# Reading the interface of a minibinder against a DUF3515 domain-containing protein

The target is a DUF3515 domain-containing protein from a Geodermatophilaceae bacterium.

Target sequence: METPEVTPESDAACPTVIGGLPILLGELQARPVRSPGPYAVAWGDPAVVLRCGVPRPVGYGPTSSLLEIQGVVWFSAEVADGRLWTAVDREVFLDVLVPSAQSSASVTMISTVIADRLPDLDSGAPATPTG

Starting minibinder: SAKTFKINIWMSPEKLEDPNKVIVDVREIGKKKIKKITAKRTDTLDTITKKAAKKLGFKKKDRVMLFISKSEDDEITEDNEHDYQPLGMVNLDQ

In silico complex, binder last:
Amino acid sequence: METPEVTPESDAACPTVIGGLPILLGELQARPVRSPGPYAVAWGDPAVVLRCGVPRPVGYGPTSSLLEIQGVVWFSAEVADGRLWTAVDREVFLDVLVPSAQSSASVTMISTVIADRLPDLDSGAPATPTG
Amino acid sequence: SAKTFKINIWMSPEKLEDPNKVIVDVREIGKKKIKKITAKRTDTLDTITKKAAKKLGFKKKDRVMLFISKSEDDEITEDNEHDYQPLGMVNLDQ
Repeated sequence: METPEVTPESDAACPTVIGGLPILLGELQARPVRSPGPYAVAWGDPAVVLRCGVPRPVGYGPTSSLLEIQGVVWFSAEVADGRLWTAVDREVFLDVLVPSAQSSASVTMISTVIADRLPDLDSGAPATPTG
Repeated sequence: SAKTFKINIWMSPEKLEDPNKVIVDVREIGKKKIKKITAKRTDTLDTITKKAAKKLGFKKKDRVMLFISKSEDDEITEDNEHDYQPLGMVNLDQ
């Protein structure tokens, strides 16, 4: 997983989202992230990990299948350890790694926070694929 | 002038009768004393940080850098804090 880069956009957006995240994600307790990069939060073991300010996900393009959850539009892909969900309708990309052993209900809970703390891109935004 | 304080928090092993509440242990990094706060299971990291700061007597002009560890046994200290990402910087006057 690539280290997120800090940019002026992520410095503005990411603290707002992170401050809105819960200490308990369902039953999963927040835990430390050994991080070479900023703006990450982890819960549970195996950990659900949110990163804020990540690169555009590999494979995301105009024909991608997307899923709207709690007002956030997600692109997802299978990865070695589970499923990597990327919110693609905000001014920065945020991703959430959900390990195979963990419930995708984590994405629903995180979506509520993202929608509350970050405005979506305007409906005319050209980068948001729709089905 | 405003100071930046670093705090480490973790979920306390103590349980409350109310299932919607949890006890969070709080220690200022570099100090020995542990304080306890009561939080809702739904409290945000911002809210928990503000409760912790009030318990520790920080002023509204101060800023708090928050660290989370798994337990007291896995504490984040002055010696190892550079290995971890702080979860945020919270201005207490907001």

Every structure and every effect on binding described here is a computed prediction, not a measurement.

## 1. Position 88

We replace G with M at position 88, in the binder's fifth strand, where the glycine has no stable contact with the target. The predicted change in binding is an increase, and this mutant becomes the baseline.

M88 reaches the target's I18 and G19. Nearby, binder Q85 picks up target P36, while binder Y84 loses its hydrogen bond to target R34. The likely source of the gain is a flexible, nonpolar side chain covering surface that glycine could not reach.

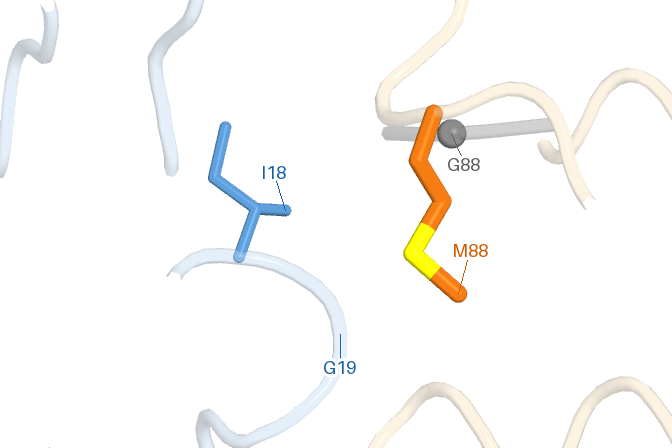
G to M at position 88 beside target I18 and G19, with the old side chain in gray, the new one in orange and target residues in blue. Each close-up shows one of several predicted models, with close polar atoms joined by dashes; the text follows the consensus of the predictions, so the two can differ.

## 2. Positions 41 and 84

Two loop replacements come together: R to Y at position 41 and Y to F at position 84. Binder R41 lies against target L24, hydrogen-bonds to the backbone of G26 and forms a salt bridge with E27. Binder Y84 rests on target P32. The mutant is predicted to bind much worse, so the baseline stands.

Y41 keeps only the L24 contact, while F84 touches P32 and R34. I suspect the loss of the arginine's polar interactions, although this pair cannot separate the two replacements.

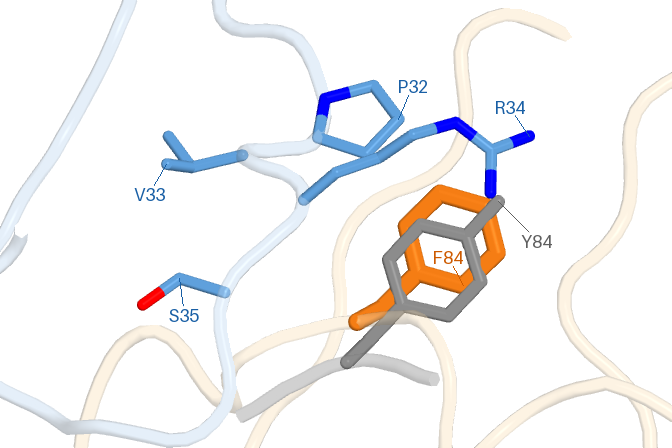
Y to F at position 84, with target P32, V33, R34 and S35.

## 3. Positions 68 and 87

Here we have I to F at position 68 and L to M at position 87, in the fourth and fifth strands. Binder I68 sits against target A30 and R31, and binder L87 against target V41. The pair appears to lower the predicted affinity, and neither is kept.

F68 retains its neighbors and adds target I23, and M87 still meets V41. Binder Y84 regains its hydrogen bond to R34, while Q85 loses P36. The contacts do not readily explain the decline; touching more of the target need not mean fitting it better.

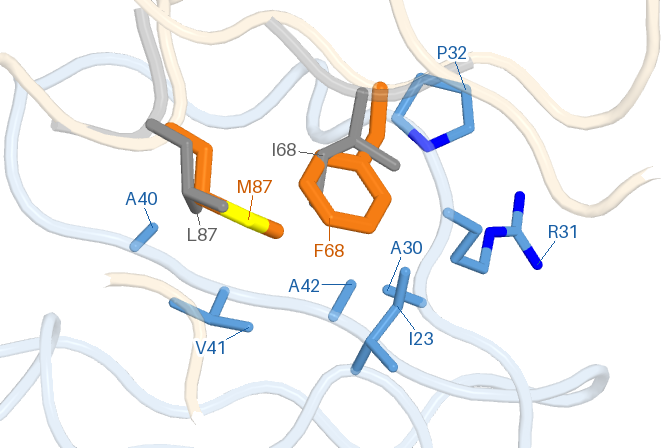
I to F at position 68 and L to M at position 87, with target I23, A30, R31 and V41 among the residues drawn.

## 4. Position 85

The replacement is Q to Y at position 85. This loop glutamine lies along target P36 and G37 and hydrogen-bonds to the P36 backbone. Predicted binding is about the same afterward, and the baseline keeps Q85.

The tyrosine gives up the hydrogen bond but spreads over P36, G37 and P38. Aromatic rings sit well against prolines, so the added surface plausibly offsets the lost bond.

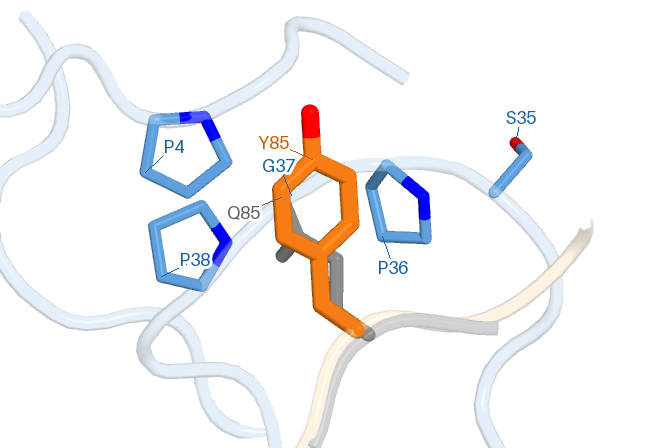
Q to Y at position 85, near target S35, P36, G37 and P38.

## 5. Positions 11 and 24

This mutant combines M to I at position 11 with V to L at position 24, in the first and second strands. Binder M11 touches target I23, L24 and Q29, and binder V24 touches target I23. In the model it holds the target better than the baseline, and both replacements carry forward.

I11 keeps target L24 and Q29 but lets go of I23, which the new leucine at 24 still contacts. Binder L45 also gains target G19. The pair may fit more snugly around the target's nonpolar I23 and L24, but neither replacement can take the credit alone.

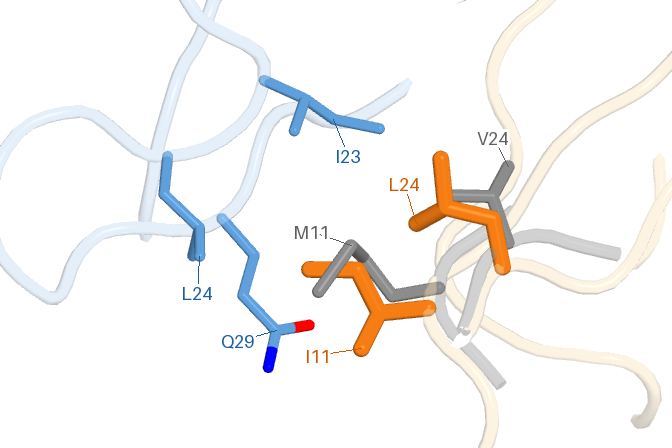
M to I at position 11 and V to L at position 24, with target I23, L24 and Q29.

## 6. Positions 46 and 68

We replace D with T at position 46, in the first helix, and I with L at position 68. Binder D46 contacts target G19, shares a main-chain hydrogen bond with it and forms a salt bridge with R117. Binder I68 lies against target A30 and R31. With these introduced, the computed affinity falls, and both are dropped.

T46 keeps its hold on G19 and adds a hydrogen bond to that backbone, but the salt bridge is gone. L68 only grazes A30, R31 and P32. Elsewhere, binder K70 gains a backbone hydrogen bond with target Q29, and L45 loses G19. Either the missing charge or the looser fit at 68 could be responsible.

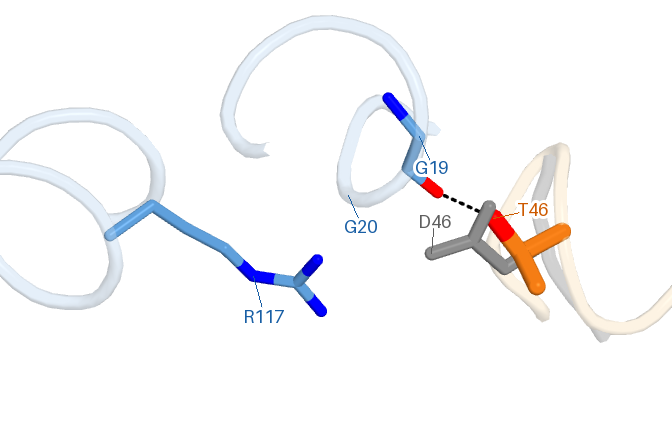
D to T at position 46, with target G19, G20 and R117.

## 7. Position 41

Now R goes to N at position 41, with no other change. In the current baseline, the arginine touches target L24 and pairs with E27. The predicted effect is a decrease in binding, so R41 stays.

Asparagine still meets L24 but is short and neutral, and the salt bridge disappears. Tyrosine lost the same interaction in mutant 2, which suggests that this position needs a positive charge with enough reach for E27.

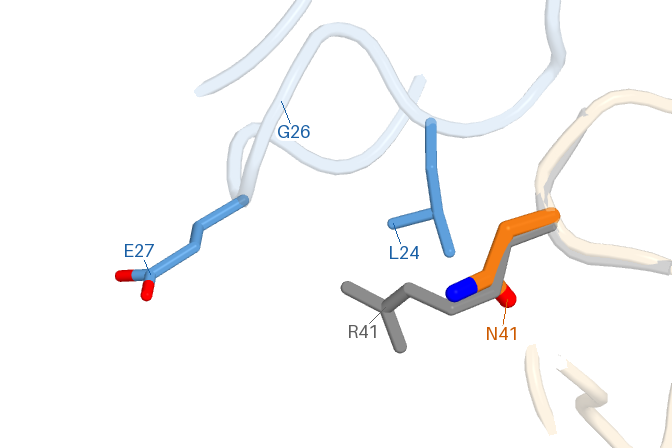
R to N at position 41, with target L24, G26 and E27.

## 8. Position 65

The replacement is M to L at position 65, a fourth-strand residue with no persistent target contact. The mutant is expected to bind about equally well, and the baseline is unchanged.

Leucine does not engage the target either. A conservative exchange away from the contact surface presumably leaves the interface undisturbed.

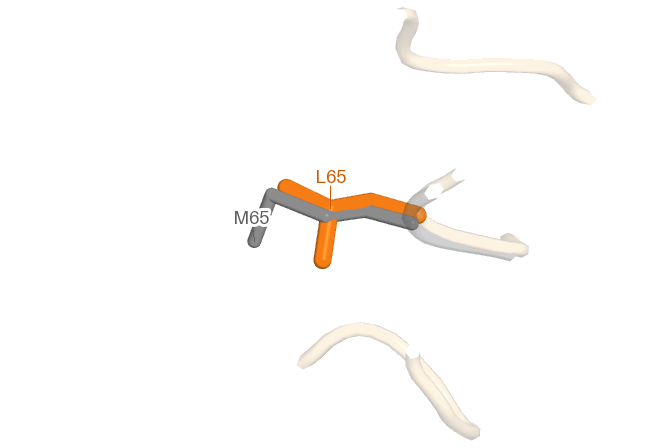
M to L at position 65, with no target residue close enough to be drawn.

## 9. Position 69

We replace S with W at position 69, also in the fourth strand, where the serine just brushes target A30 and P32. The prediction puts affinity lower, and the tryptophan is discarded.

W69 makes firmer contact with P32, so the contacts alone do not account for the loss. Such a large ring may be awkward to accommodate here, but that is conjecture.

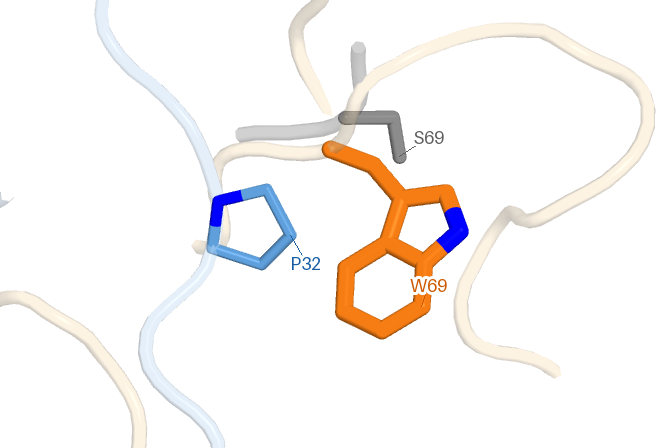
S to W at position 69, beside target P32.

## 10. Position 70

This is K to D at position 70. The loop lysine lies against target R31, placing like charges close together. Modelled binding is stronger after the replacement, and this becomes the baseline.

D70 forms a salt bridge with R31 and touches P32, while binder Q85 gains a main-chain hydrogen bond with target V33. The natural reading is that reversing the charge turns a repulsion into an attraction, perhaps also helping the neighboring loop to settle.

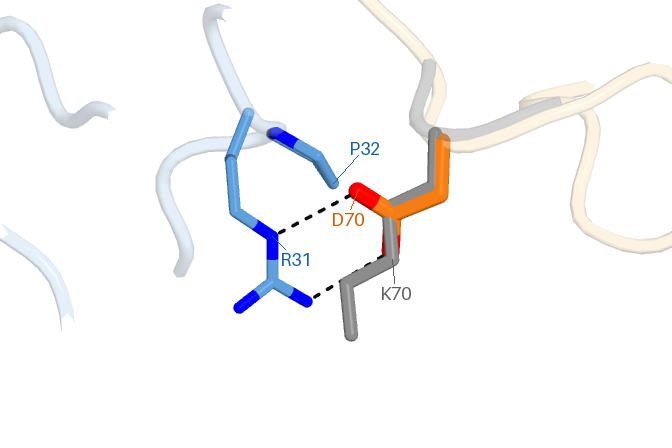
K to D at position 70, with target R31 and P32.

## 11. Position 17

We replace E with D at position 17, a loop residue that makes no lasting contact with the target. The mutant is predicted to hold the target about as well as the baseline, and we keep E17.

Aspartate preserves the charge and also stays clear of the target, so there is little reason to expect a difference.

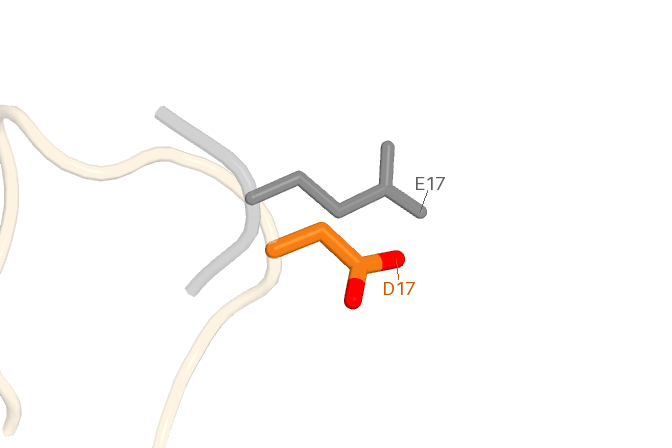
E to D at position 17, with no target residue near enough to be shown.

## 12. Positions 22 and 65

Here V to I at position 22 accompanies M to L at position 65. Binder V22, in the second strand, only skims target L24, and M65 is off the interface. With both introduced, the computed affinity rises, and both enter the baseline.

I22 now sits properly against target L24, while L65 remains out of contact. Binder D43 gains a main-chain hydrogen bond with target I23, and L45 reaches target V41. Since the replacement at 65 made little difference alone in mutant 8, the gain probably comes from position 22, where an extra methylene can close a small gap.

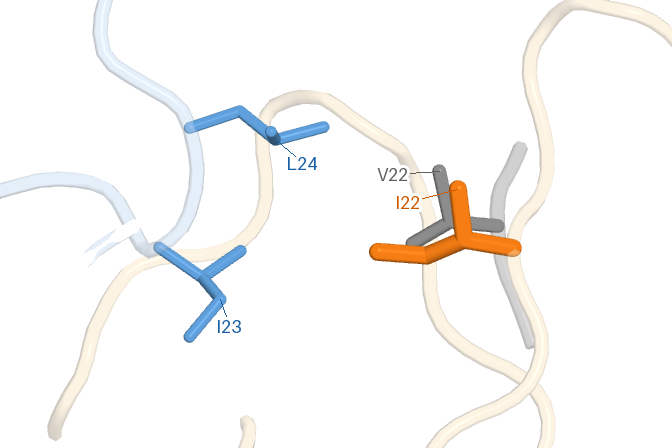
V to I at position 22, with target I23 and L24.

## 13. Positions 70 and 88

The replacements are D to A at position 70 and M to G at position 88. Binder D70 pairs with target R31 and touches P32, and M88 covers target I18 and G19. The predicted change is a large decrease in binding, and the baseline stands.

A70 has only glancing contact with Q29 and P32, and G88 has no stable partner. The interface shifts more widely too: binder D43 loses its bond to I23, L45 loses V41 and I68 loses R31. New contacts from binder I11 to I23, L45 to G19 and Y84 to S35 evidently do not compensate. Both replacements remove side chains favored earlier, so both probably contribute.

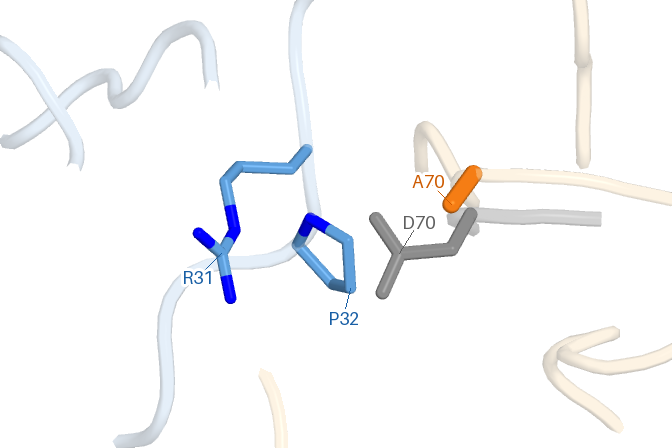
D to A at position 70, with target R31 and P32.

## 14. Positions 68 and 85

We combine I to Q at position 68 with Q to F at position 85. Binder I68 contacts target A30 and R31. Binder Q85 by now lies along target V33, S35 and G37, with a main-chain hydrogen bond to V33 and another bond to the G37 backbone. The mutant is expected to bind far worse and is set aside.

Q68 touches A30 and hydrogen-bonds to its backbone but loses R31. F85 meets G37 and P38 with neither of the glutamine's hydrogen bonds, and binder L45 loses target V41. Tyrosine was tolerated at 85 in mutant 4, which might point toward position 68. However, Q85 was then bonded differently, so the blame remains unassigned.

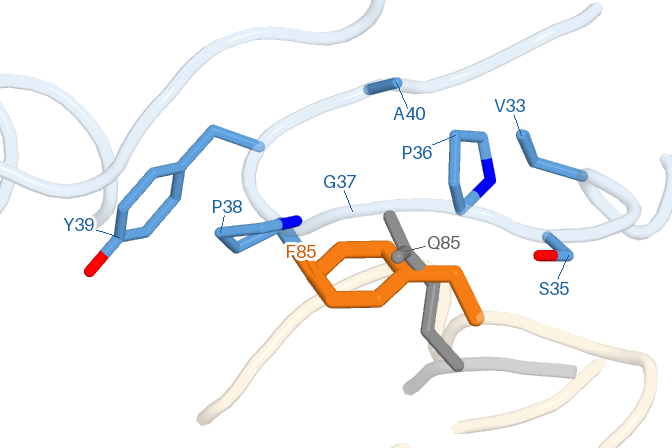
Q to F at position 85, along the target stretch that includes V33, S35, G37 and P38.

## 15. Position 45

The replacement is L to E at position 45, in the first helix. The leucine nestles among target L21, I23 and V41 and shares a main-chain hydrogen bond with L21. Predicted affinity comes out much lower, so L45 stays.

Glutamate keeps the L21 contact and hydrogen bond but loses I23 and V41. Binder D43 and T44 lose their hydrogen bonds to the backbones of target I23 and G19, and M88 loses I18. A carboxylate is costly to bury in a nonpolar patch, and it seems to unsettle its neighbors as well.

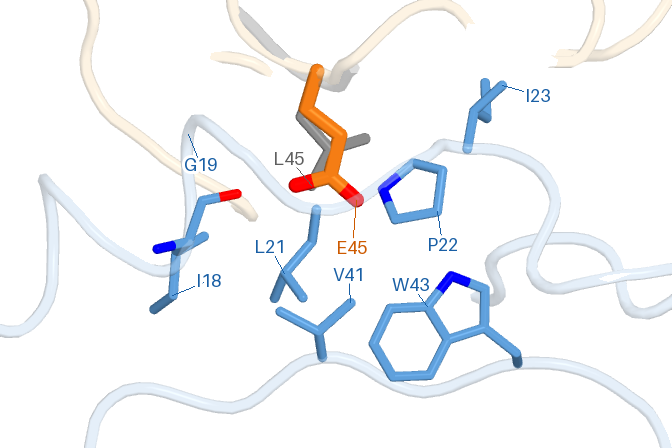
L to E at position 45, with target L21, I23 and V41 among the surrounding residues.

## 16. Positions 84 and 85

This mutant has Y to V at position 84 and Q to Y at position 85. Binder Y84 lies against target P32 and R34 and hydrogen-bonds to R34, while Q85 is bonded to the backbones of target V33 and G37. Modelled binding is weaker, and neither replacement is kept.

V84 only brushes P32 and V33, and Y85 lies over P36, G37 and P38 without the glutamine's bonds. Binder D83 loses its main-chain bond with target S35, D70 loses P32 and L45 loses V41. The same tyrosine at 85 was neutral on an earlier baseline, so I lean toward the lost ring at 84 as the cause, though Q85 may matter more by now.

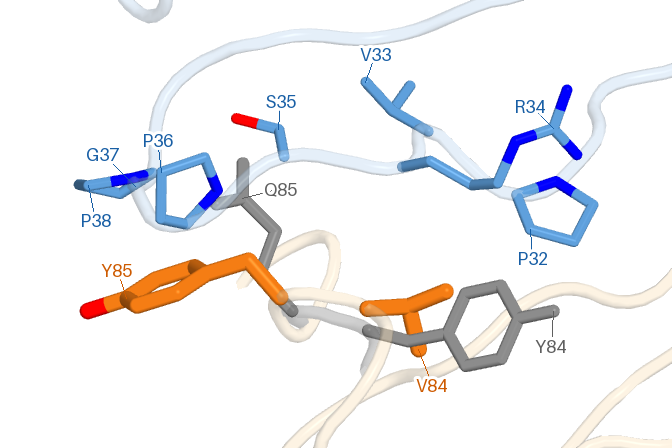
Y to V at position 84 and Q to Y at position 85, along target P32 through P38.

## The resulting design

The best design is mutant 12, with a confidently modelled interface and far better predicted binding than the start. It carries M to I at position 11, V to I at 22, V to L at 24, M to L at 65, K to D at 70 and G to M at 88.

Final sequence: SAKTFKINIWISPEKLEDPNKIILDVREIGKKKIKKITAKRTDTLDTITKKAAKKLGFKKKDRVLLFISDSEDDEITEDNEHDYQPLMMVNLDQ

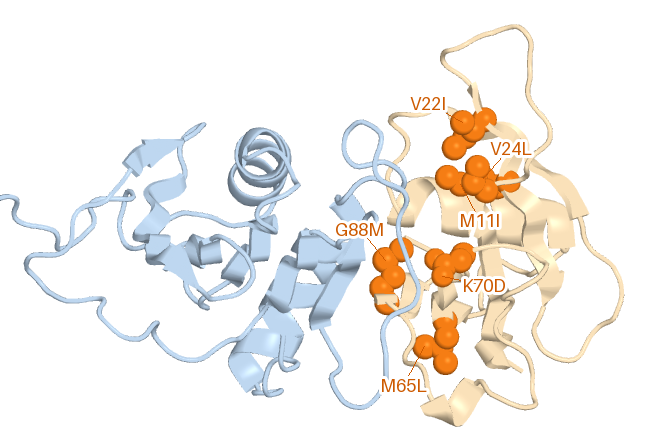
The whole final complex, with the target in pale blue, the binder in pale orange and side chains that differ from the start as orange spheres.

## What this target wants from a binder

The predictions favor aliphatic side chains over the target's nonpolar surface. Binder L45 meets target L21, I23 and V41, supported by I48 at I23 and L87 at V41. Binder M88 covers target I18 and G19, and I11 and I22 meet target L24. Isoleucine looks best at 68, against target A30 and R31, although its alternatives were only tried in pairs.

They also favor complementary charges: binder R41 for target E27, D70 for target R31 and, on less direct evidence, D46 for target R117. Hydrogen bonds to the target's backbone come from binder positions 43 to 46, 83 and 85. Tyrosine at 84 and glutamine at 85 seem to suit the target loop from P32 to G37.

The models argue against a charge at 45, a positive residue at 70, a neutral one at 41, glycine at 88 and tryptophan at 69. Small nonpolar additions that fill a gap fare better than the new aromatic rings tried here, none of which appears in a mutant with improved predicted binding.